# Designing a minibinder for a transcriptional regulatory protein

How does a small helical protein grip a surface where nonpolar side chains lie among acids, bases and backbone groups? Covering the nonpolar parts can be favorable, but any polar group buried along the way gives up water and needs a new partner. That is the problem posed by this site on a transcriptional regulatory protein.

The target sequence is: MSMDYINYKILEKLAENSRTPFSEIAEELKIATSTVHKRVQGLQESNIIEKFTLIVNPSPSSLNQITAYIGIEVEQEQDKLKKVIDKLKSVDEVLEIYETLEPYDIFIKVRAGGIYELKRNVIALLSQMEGVINVSSILTTVRHKEKTANINEPQV

The starting binder, 63 residues in three helices, is: RSELVEQAIGLFKRMRDLDPKDPEFKRLFAEYDAVYEKLTDEEDDEVEAFILKYYAEAEAAQQ

Structure prediction before any mutation:
């Protein structure tokens, strides 16, 4: 579906807080509440809105989880890369999976209840997978920002 | 232009300068939603085109 000003504004509001009531969005945009409902349904049907979810607080005062980013080098054989990715898709601690050009072949975001859990459930698993050449990890300490979408109006 | 389209556009014009928290805005918005439920698809498209034009003009004025 084509994107217009109303659709961009709806996406912007939902990206800030997906629990924003449609009637509140409608009031702000001075459009009917039924219009917001219809437009959101259209955005979902066209897969512009892929899903609704949430961002959690992993800090020690909340879920007490650590976040790490892991670079993975995989043997050049084509089936090896696919097998590693497919296995990673089934690992609950793995939040994001990317194929990359350099310096790795796969780059992932991981969240676990501590360093020991990260090593047992992710790093050890990767080290035992056929085709994995190298595993490099970056442990993060403080999350300053997390945003799932960047919604930009087209210029006139 | 149908009577319902004129009503919807008129309500939009009255609401656009009011704060959404204003009781007058809330009353007008409830009426606006009620009018909108009565629109045909073609009338809906006509009101929507007016609103989109309004926002396009307002956006250009911000430059």
């Amino acid at each position: 579906m084509s994107m217009d000003y109303i659709n961009y504004k709806i996406l912007e509001k939902l990206a800030e807080n997906s629990r924003t009531p449609f009637s509140e969005i409608a009031e702000e945009l001075k459009i009917a509440t039924s219009t917001v409902h219809k437009r959101v349904q259209g955005l979902q049907e066209s897969n512009i809105i892929e899903k609704f979810t949430l961002i959690v607080n992993p800090s020690p005062s909340s879920l007490n989880q650590i976040t790490a980013y892991i670079g993975i080098e995989v043997e050049q054989e084509q089936d090896k890369l696919k097998k590693v990715i497919d296995k990673l898709k089934s690992v609950d601690e793995v939040l994001e999976i990317y194929e990359t050009l350099e310096p790795y072949d796969i780059f992932i975001k991981v969240r676990a209840g501590g360093i020991y859990e990260l090593k047992r459930n992710v790093i050890a698993l990767l080290s035992q997978m056929e085709g994995v050449i190298n595993v490099s990890s970056i442990l993060t300490t403080v999350r300053h920002k997390e945003k799932t979408a960047n919604i930009n109006e087209p210029q006139v | 232009r149908s009577e319902l389209v004129e009503q919807a556009i008129g309500l939009f014009k009255r609401m656009r300068d009011l704060d959404p928290k204003d009781p007058e805005f809330k009353r007008l918005f409830a009426e606006y939603d009620a009018v909108y439920e009565k629109l045909t698809d073609e009338e809906d498209d006509e009101v929507e085109a007016f609103i989109l034009k309004y926002y396009a003009e307002a956006e250009a004025a911000q430059q």

Every structure and outcome here is computed, and no binding has been measured. Each variant is built on the best design so far, called the incumbent, and compared with it. All mutations are in the binder.

## 1. Y36F, E48K and I51K

Q: What happens when Y36F in helix 2 joins E48K and I51K in helix 3?

A: The variant scores far below the starting design. Originally, Tyr36 rests on the target's Ala32, Glu48 forms a salt bridge with its Arg39, and Ile51 covers its Ile31. The variant cannot be placed reliably on the target. Charge repulsion and lost nonpolar packing are plausible causes, but no single mutation can be blamed.

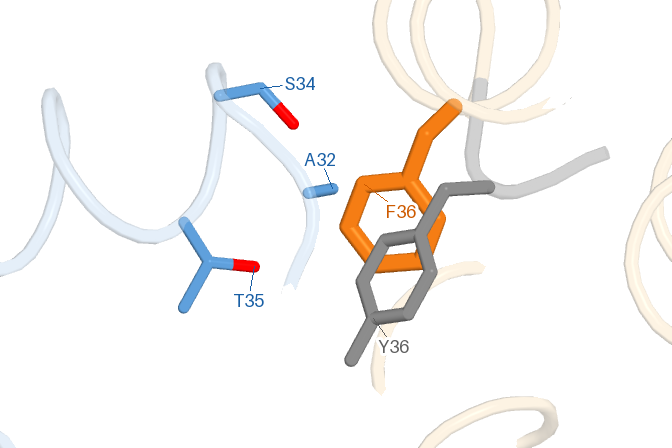
Y36F near target Ala32, Ser34 and Thr35, with the old side chain gray, the new one orange and target residues blue. Here and below, any dashes link polar atoms that lie close in one sampled model; the text counts only contacts that most of the models share.

## 2. F29Y

Q: How does adding a hydroxyl in helix 2, through F29Y, affect the design?

A: Predicted affinity is lower. Phe29 lies against the target's Ala26 and Glu27, whereas tyrosine leaves the binding mode uncertain. There may be no room for the longer side chain.

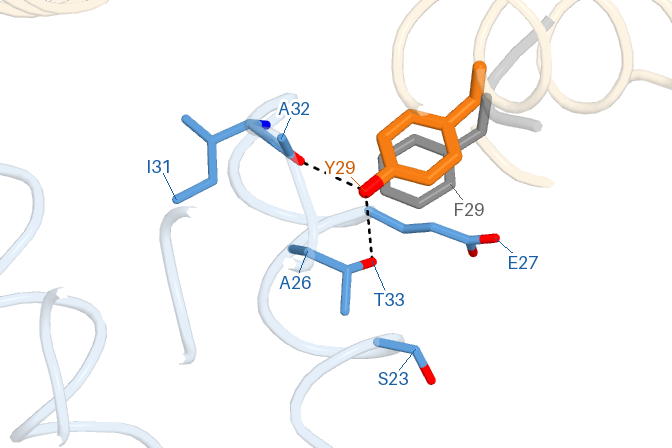
F29Y among target Ala26, Glu27, Ile31 and Thr33.

## 3. D33L

Q: What comes of D33L, which trades an acid in helix 2 for a hydrocarbon?

A: It brings a predicted loss. Asp33 hydrogen bonds to both the side chain and backbone of the target's Thr33. Leucine can do neither, which may explain why no dependable complex emerges.

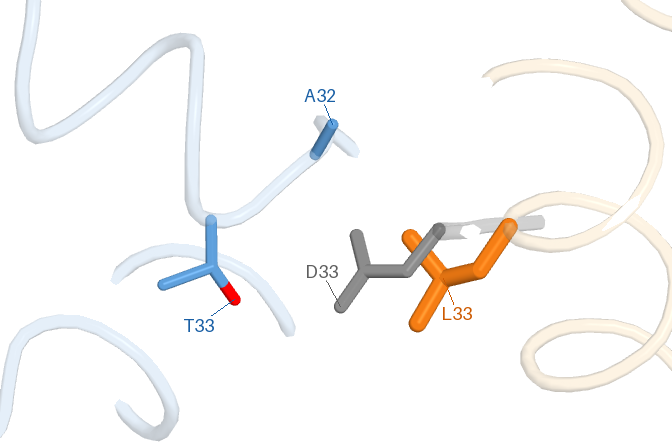
D33L beside target Ala32 and Thr33.

## 4. E48M

Q: How does E48M, in helix 3, fare?

A: It scores above the starting design and becomes the incumbent. The salt bridge to the target's Arg39 disappears, and Met48 only grazes that residue, Ile6, Ile31 and Thr35. The binder's Tyr55 also gains contact with target Ile6. A flexible, uncharged chain probably suits this partly nonpolar patch better than a carboxylate, which is costly to strip of water.

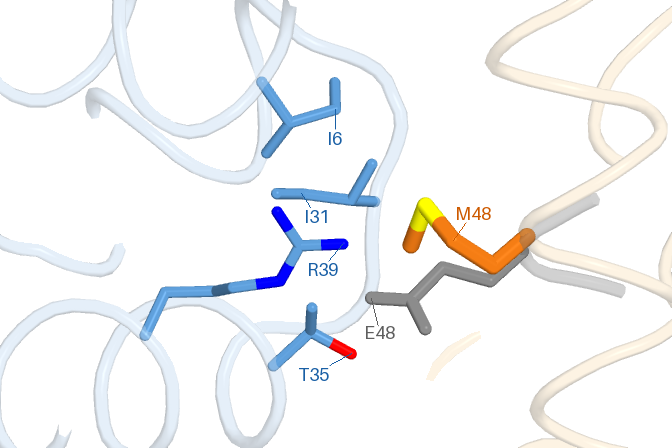
E48M with target Ile6, Ile31, Thr35 and Arg39.

## 5. L52E

Q: What does L52E do, one turn further along helix 3?

A: The variant is inferior by the score. Leu52 covers the target's Asp4 and Ile6. Glu52 reaches target Arg39 for a salt bridge but sits near the like charge of Asp4, while the binder's Tyr32 loses its hold on target Lys30. The new ion pair apparently cannot offset these costs.

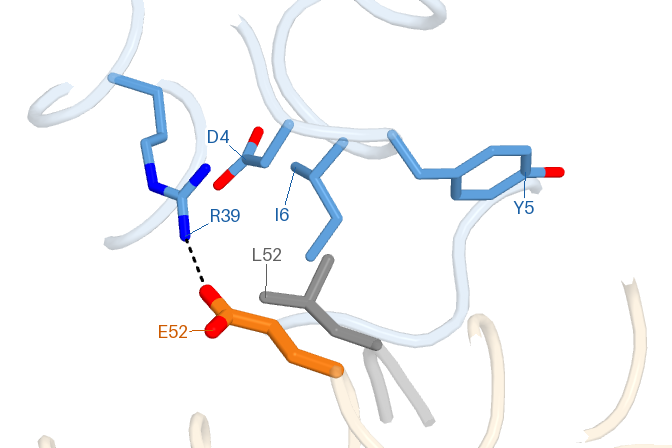
L52E near target Asp4, Tyr5, Ile6 and Arg39.

## 6. Q63N

Q: Does shortening the binder's C-terminal side chain with Q63N matter?

A: The variant scores level with the incumbent, which stays. Gln63 hydrogen bonds to the target's Gln155, while Asn63 finds no lasting partner. A bond between two presumably mobile chain ends may be worth little.

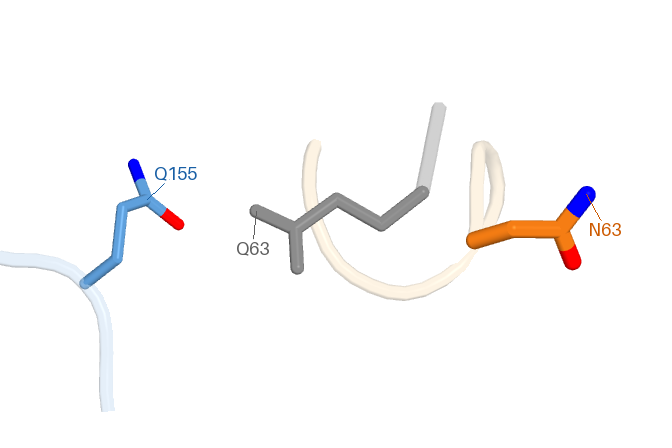
Q63N near target Gln155.

## 7. R16A, F29H and D44E

Q: What follows from one mutation per helix: R16A, F29H and D44E?

A: Predicted affinity is higher, and all three enter the incumbent. Ala16 settles against the target's Lys30, which Arg16 only brushes. His29 keeps phenylalanine's contacts with target Ala26 and Glu27 and adds a hydrogen bond to the Ile31 backbone. Glu44, longer than aspartate, turns a glancing contact with target Lys38 into a salt bridge.

Elsewhere, the binder's Tyr36 gains a hydrogen bond to target Thr35, while its Tyr32 lets go of Lys30. Any of the three mutations could account for the improvement.

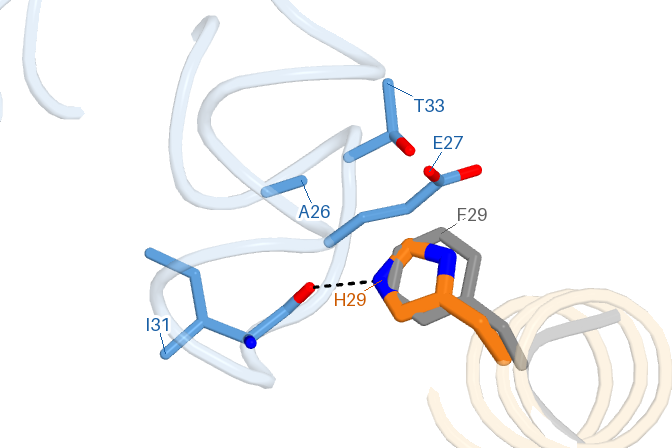
F29H with target Ala26, Glu27, Ile31 and Thr33.

## 8. Y36K

Q: What is the effect of Y36K in helix 2?

A: The variant scores below the incumbent. Lys36 still touches the target's Ala32 but lacks tyrosine's hydrogen bond to Thr35, and a new bond from binder Glu37 to target Ser34 does not compensate. A broad ring may cover this spot better than a flexible, charged chain.

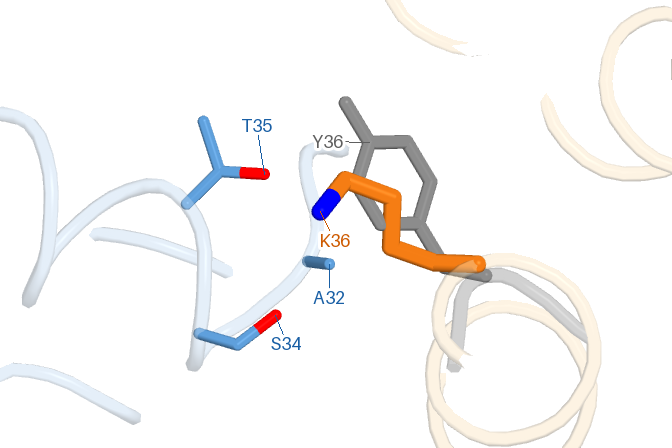
Y36K beside target Ala32, Ser34 and Thr35.

## 9. F25H

Q: How does the design respond to F25H, early in helix 2?

A: Predicted affinity is about the same, so Phe25 stays. Phenylalanine spans the target's Glu27 and Lys30, while histidine touches only Glu27. The binder's Lys26 exchanges its salt bridge with Glu27 for simple packing, and its His29 gains a bond to the target's Ala26 backbone. These shifts may cancel.

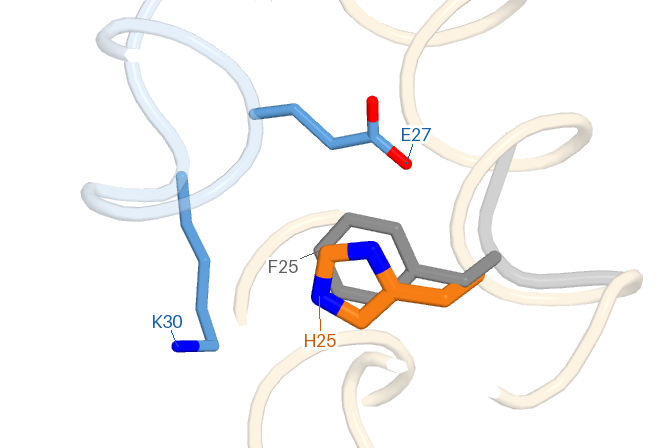
F25H near target Glu27 and Lys30.

## 10. Y32V

Q: What happens when Y32V shrinks a side chain in the middle of helix 2?

A: The result is a predicted gain, and Val32 is carried forward. Like tyrosine, valine packs against the target's Ile31 and Ala32. Binder Met48 now meets target Ile6, although Tyr36 loses its bond to target Thr35. With its Lys30 contacts already gone, the large ring may have been hindering a closer fit.

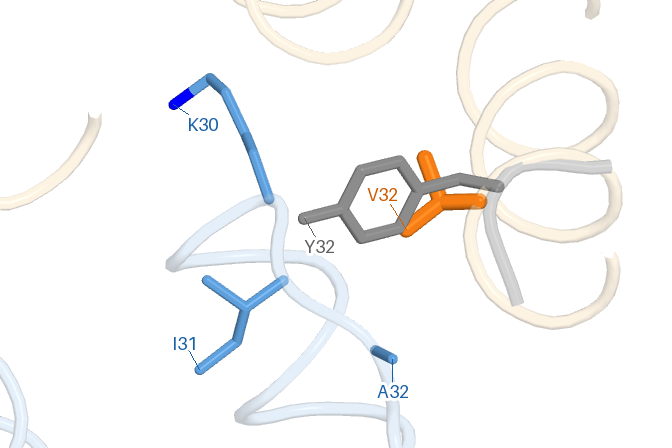
Y32V with target Lys30, Ile31 and Ala32.

## 11. A56L

Q: What does the extra bulk of A56L do in helix 3?

A: The score hardly moves, and Ala56 remains. Neither side chain touches the target consistently. Binder Met48 gains packing on target Ile31 and Thr35, while binder Glu59 slips off target Tyr5.

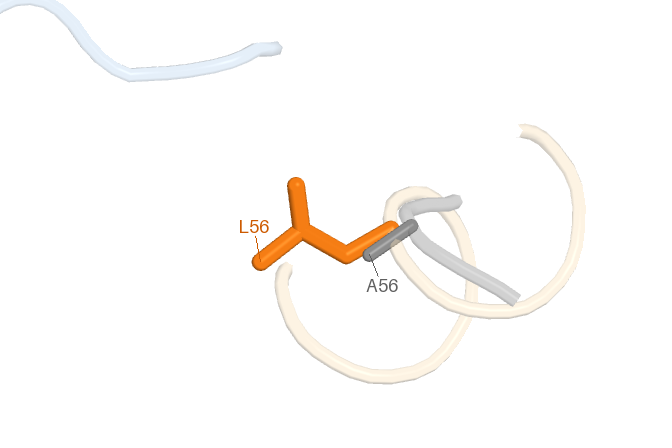
A56L, with no target residue close enough to draw.

## 12. F25H with Val32 present

Q: How does F25H fare on the current incumbent?

A: Again there is neither predicted gain nor loss, and it is not kept. His25 gives up phenylalanine's contact with the target's Lys30 but hydrogen bonds to Glu27. Binder Lys26 and His29 also add backbone-mediated bonds with that glutamate. Extra hydrogen bonds evidently need not raise the score.

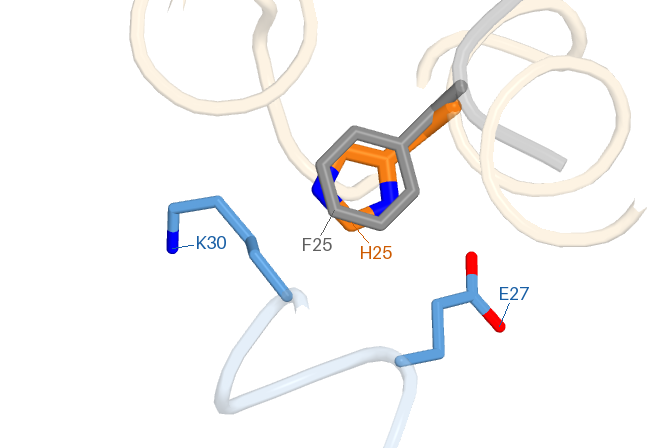
F25H beside target Glu27 and Lys30.

## 13. D33N

Q: What results from D33N, which swaps the acid for an amide?

A: The variant ties with the incumbent, which keeps Asp33. Asn33 retains the hydrogen bond to the backbone of the target's Thr33 and drops the one to its side chain. Taken with D33L, this suggests that a polar partner for the backbone matters more than charge.

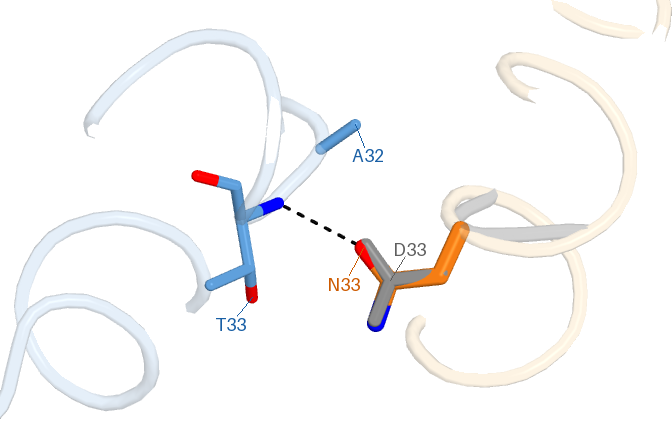
D33N near target Ala32 and Thr33.

## 14. L52I

Q: Does moving a side-chain branch with L52I make a difference?

A: Predicted affinity is essentially unchanged, so Leu52 stays. Isoleucine covers the same target residues, Asp4 and Ile6, and binder Met48 and Glu59 shift as they do with A56L. Given L52E, nonpolar character seems more important here than exact shape.

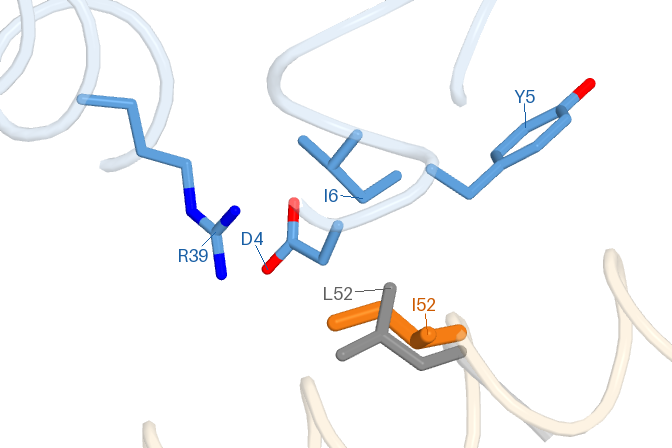
L52I with target Asp4, Tyr5, Ile6 and Arg39.

## 15. V32D, L52I and A56L

Q: How do V32D, L52I and A56L behave together?

A: They score about even with the incumbent and are not adopted. Asp32 only skims the target's Ile31 and Ala32, which valine packs against, and binder Asp33 loses its bond to the target's Thr33 side chain. Ile52 preserves leucine's contacts, Leu56 now reaches target Tyr5, and Met48 adds packing. These additions may mask a cost, or position 32 may mainly need to be small.

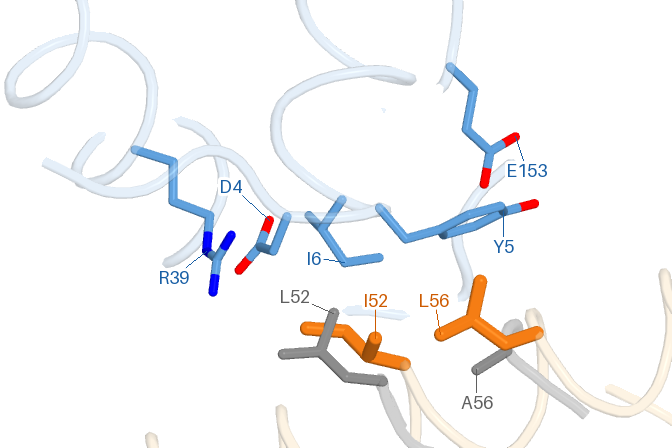
L52I and A56L near target Asp4, Tyr5, Ile6, Arg39 and Glu153.

## 16. K13E, E42A and A56L

Q: What about K13E in helix 1, with E42A and A56L in helix 3?

A: The variant is comparable by the score, and the incumbent stands. None of these positions holds a steady target contact before or after. Binder Met48 adds packing and Leu52 replaces Glu59 against target Tyr5, with no evident net effect.

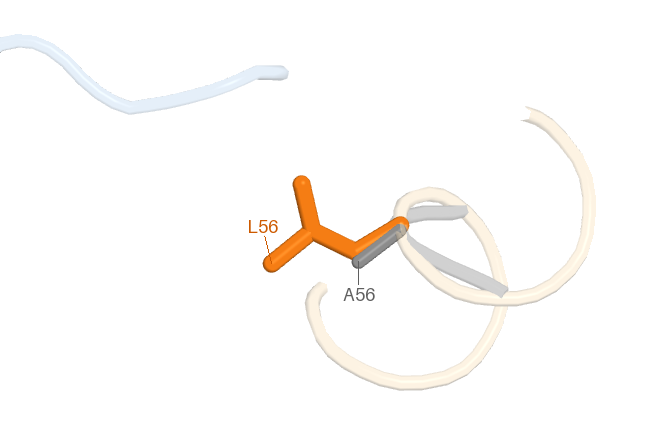
A56L, with no target residue within drawing range.

## 17. K26R

Q: What changes when K26R exchanges one base for another in helix 2?

A: Predicted affinity holds steady, and Lys26 is retained. Either side chain forms a salt bridge with the target's Glu27, so the two appear interchangeable.

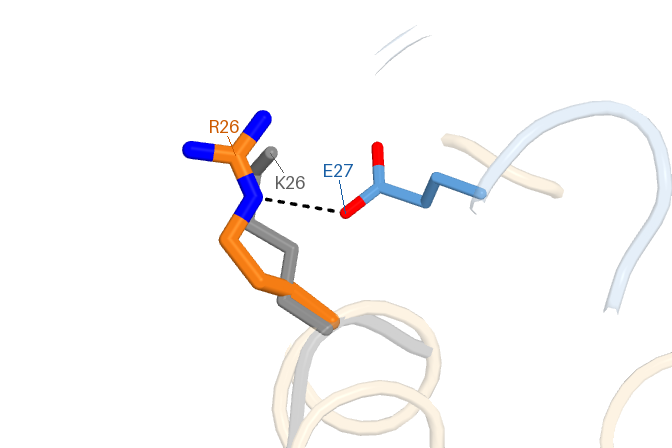
K26R beside target Glu27.

## What the target wants

The best design is variant 10, which carries R16A, F29H, Y32V, D44E and E48M. It scores far above the start, and its interface is modelled with confidence.

Its sequence is: RSELVEQAIGLFKRMADLDPKDPEFKRLHAEVDAVYEKLTDEEEDEVMAFILKYYAEAEAAQQ

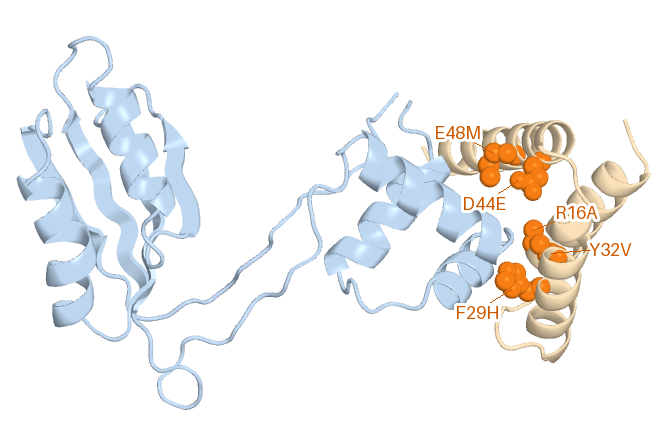
The final complex, with the target pale blue, the binder pale orange and the side chains that differ from the start as orange spheres.

The predictions favor nonpolar coverage of the target's Tyr5, Ile6, Ile31 and Ala32. The binder supplies it with a compact residue at 32, methionine at 48, leucine or isoleucine at 52, and Tyr36, Ile51 and Tyr55. Its Phe12, Met15, Ala16 and Phe25 surround target Lys30, although histidine serves equally at 25.

Polar groups complete the modelled interface. Aspartate or asparagine at binder position 33 bonds to target Thr33, while His29 and Tyr55 bond to the target backbone at Ile31 and Leu29. Lysine or arginine at 26 pairs with target Glu27, and Glu44 with target Lys38. The individual value of Ala16, His29 and Glu44 remains untested.

The predictions argue against tyrosine at binder position 29, leucine at 33, lysine at 36, glutamate at 52, and the combination of Y36F, E48K and I51K. Near the target's Ile6, they favor uncharged packing over an acid paired with Arg39.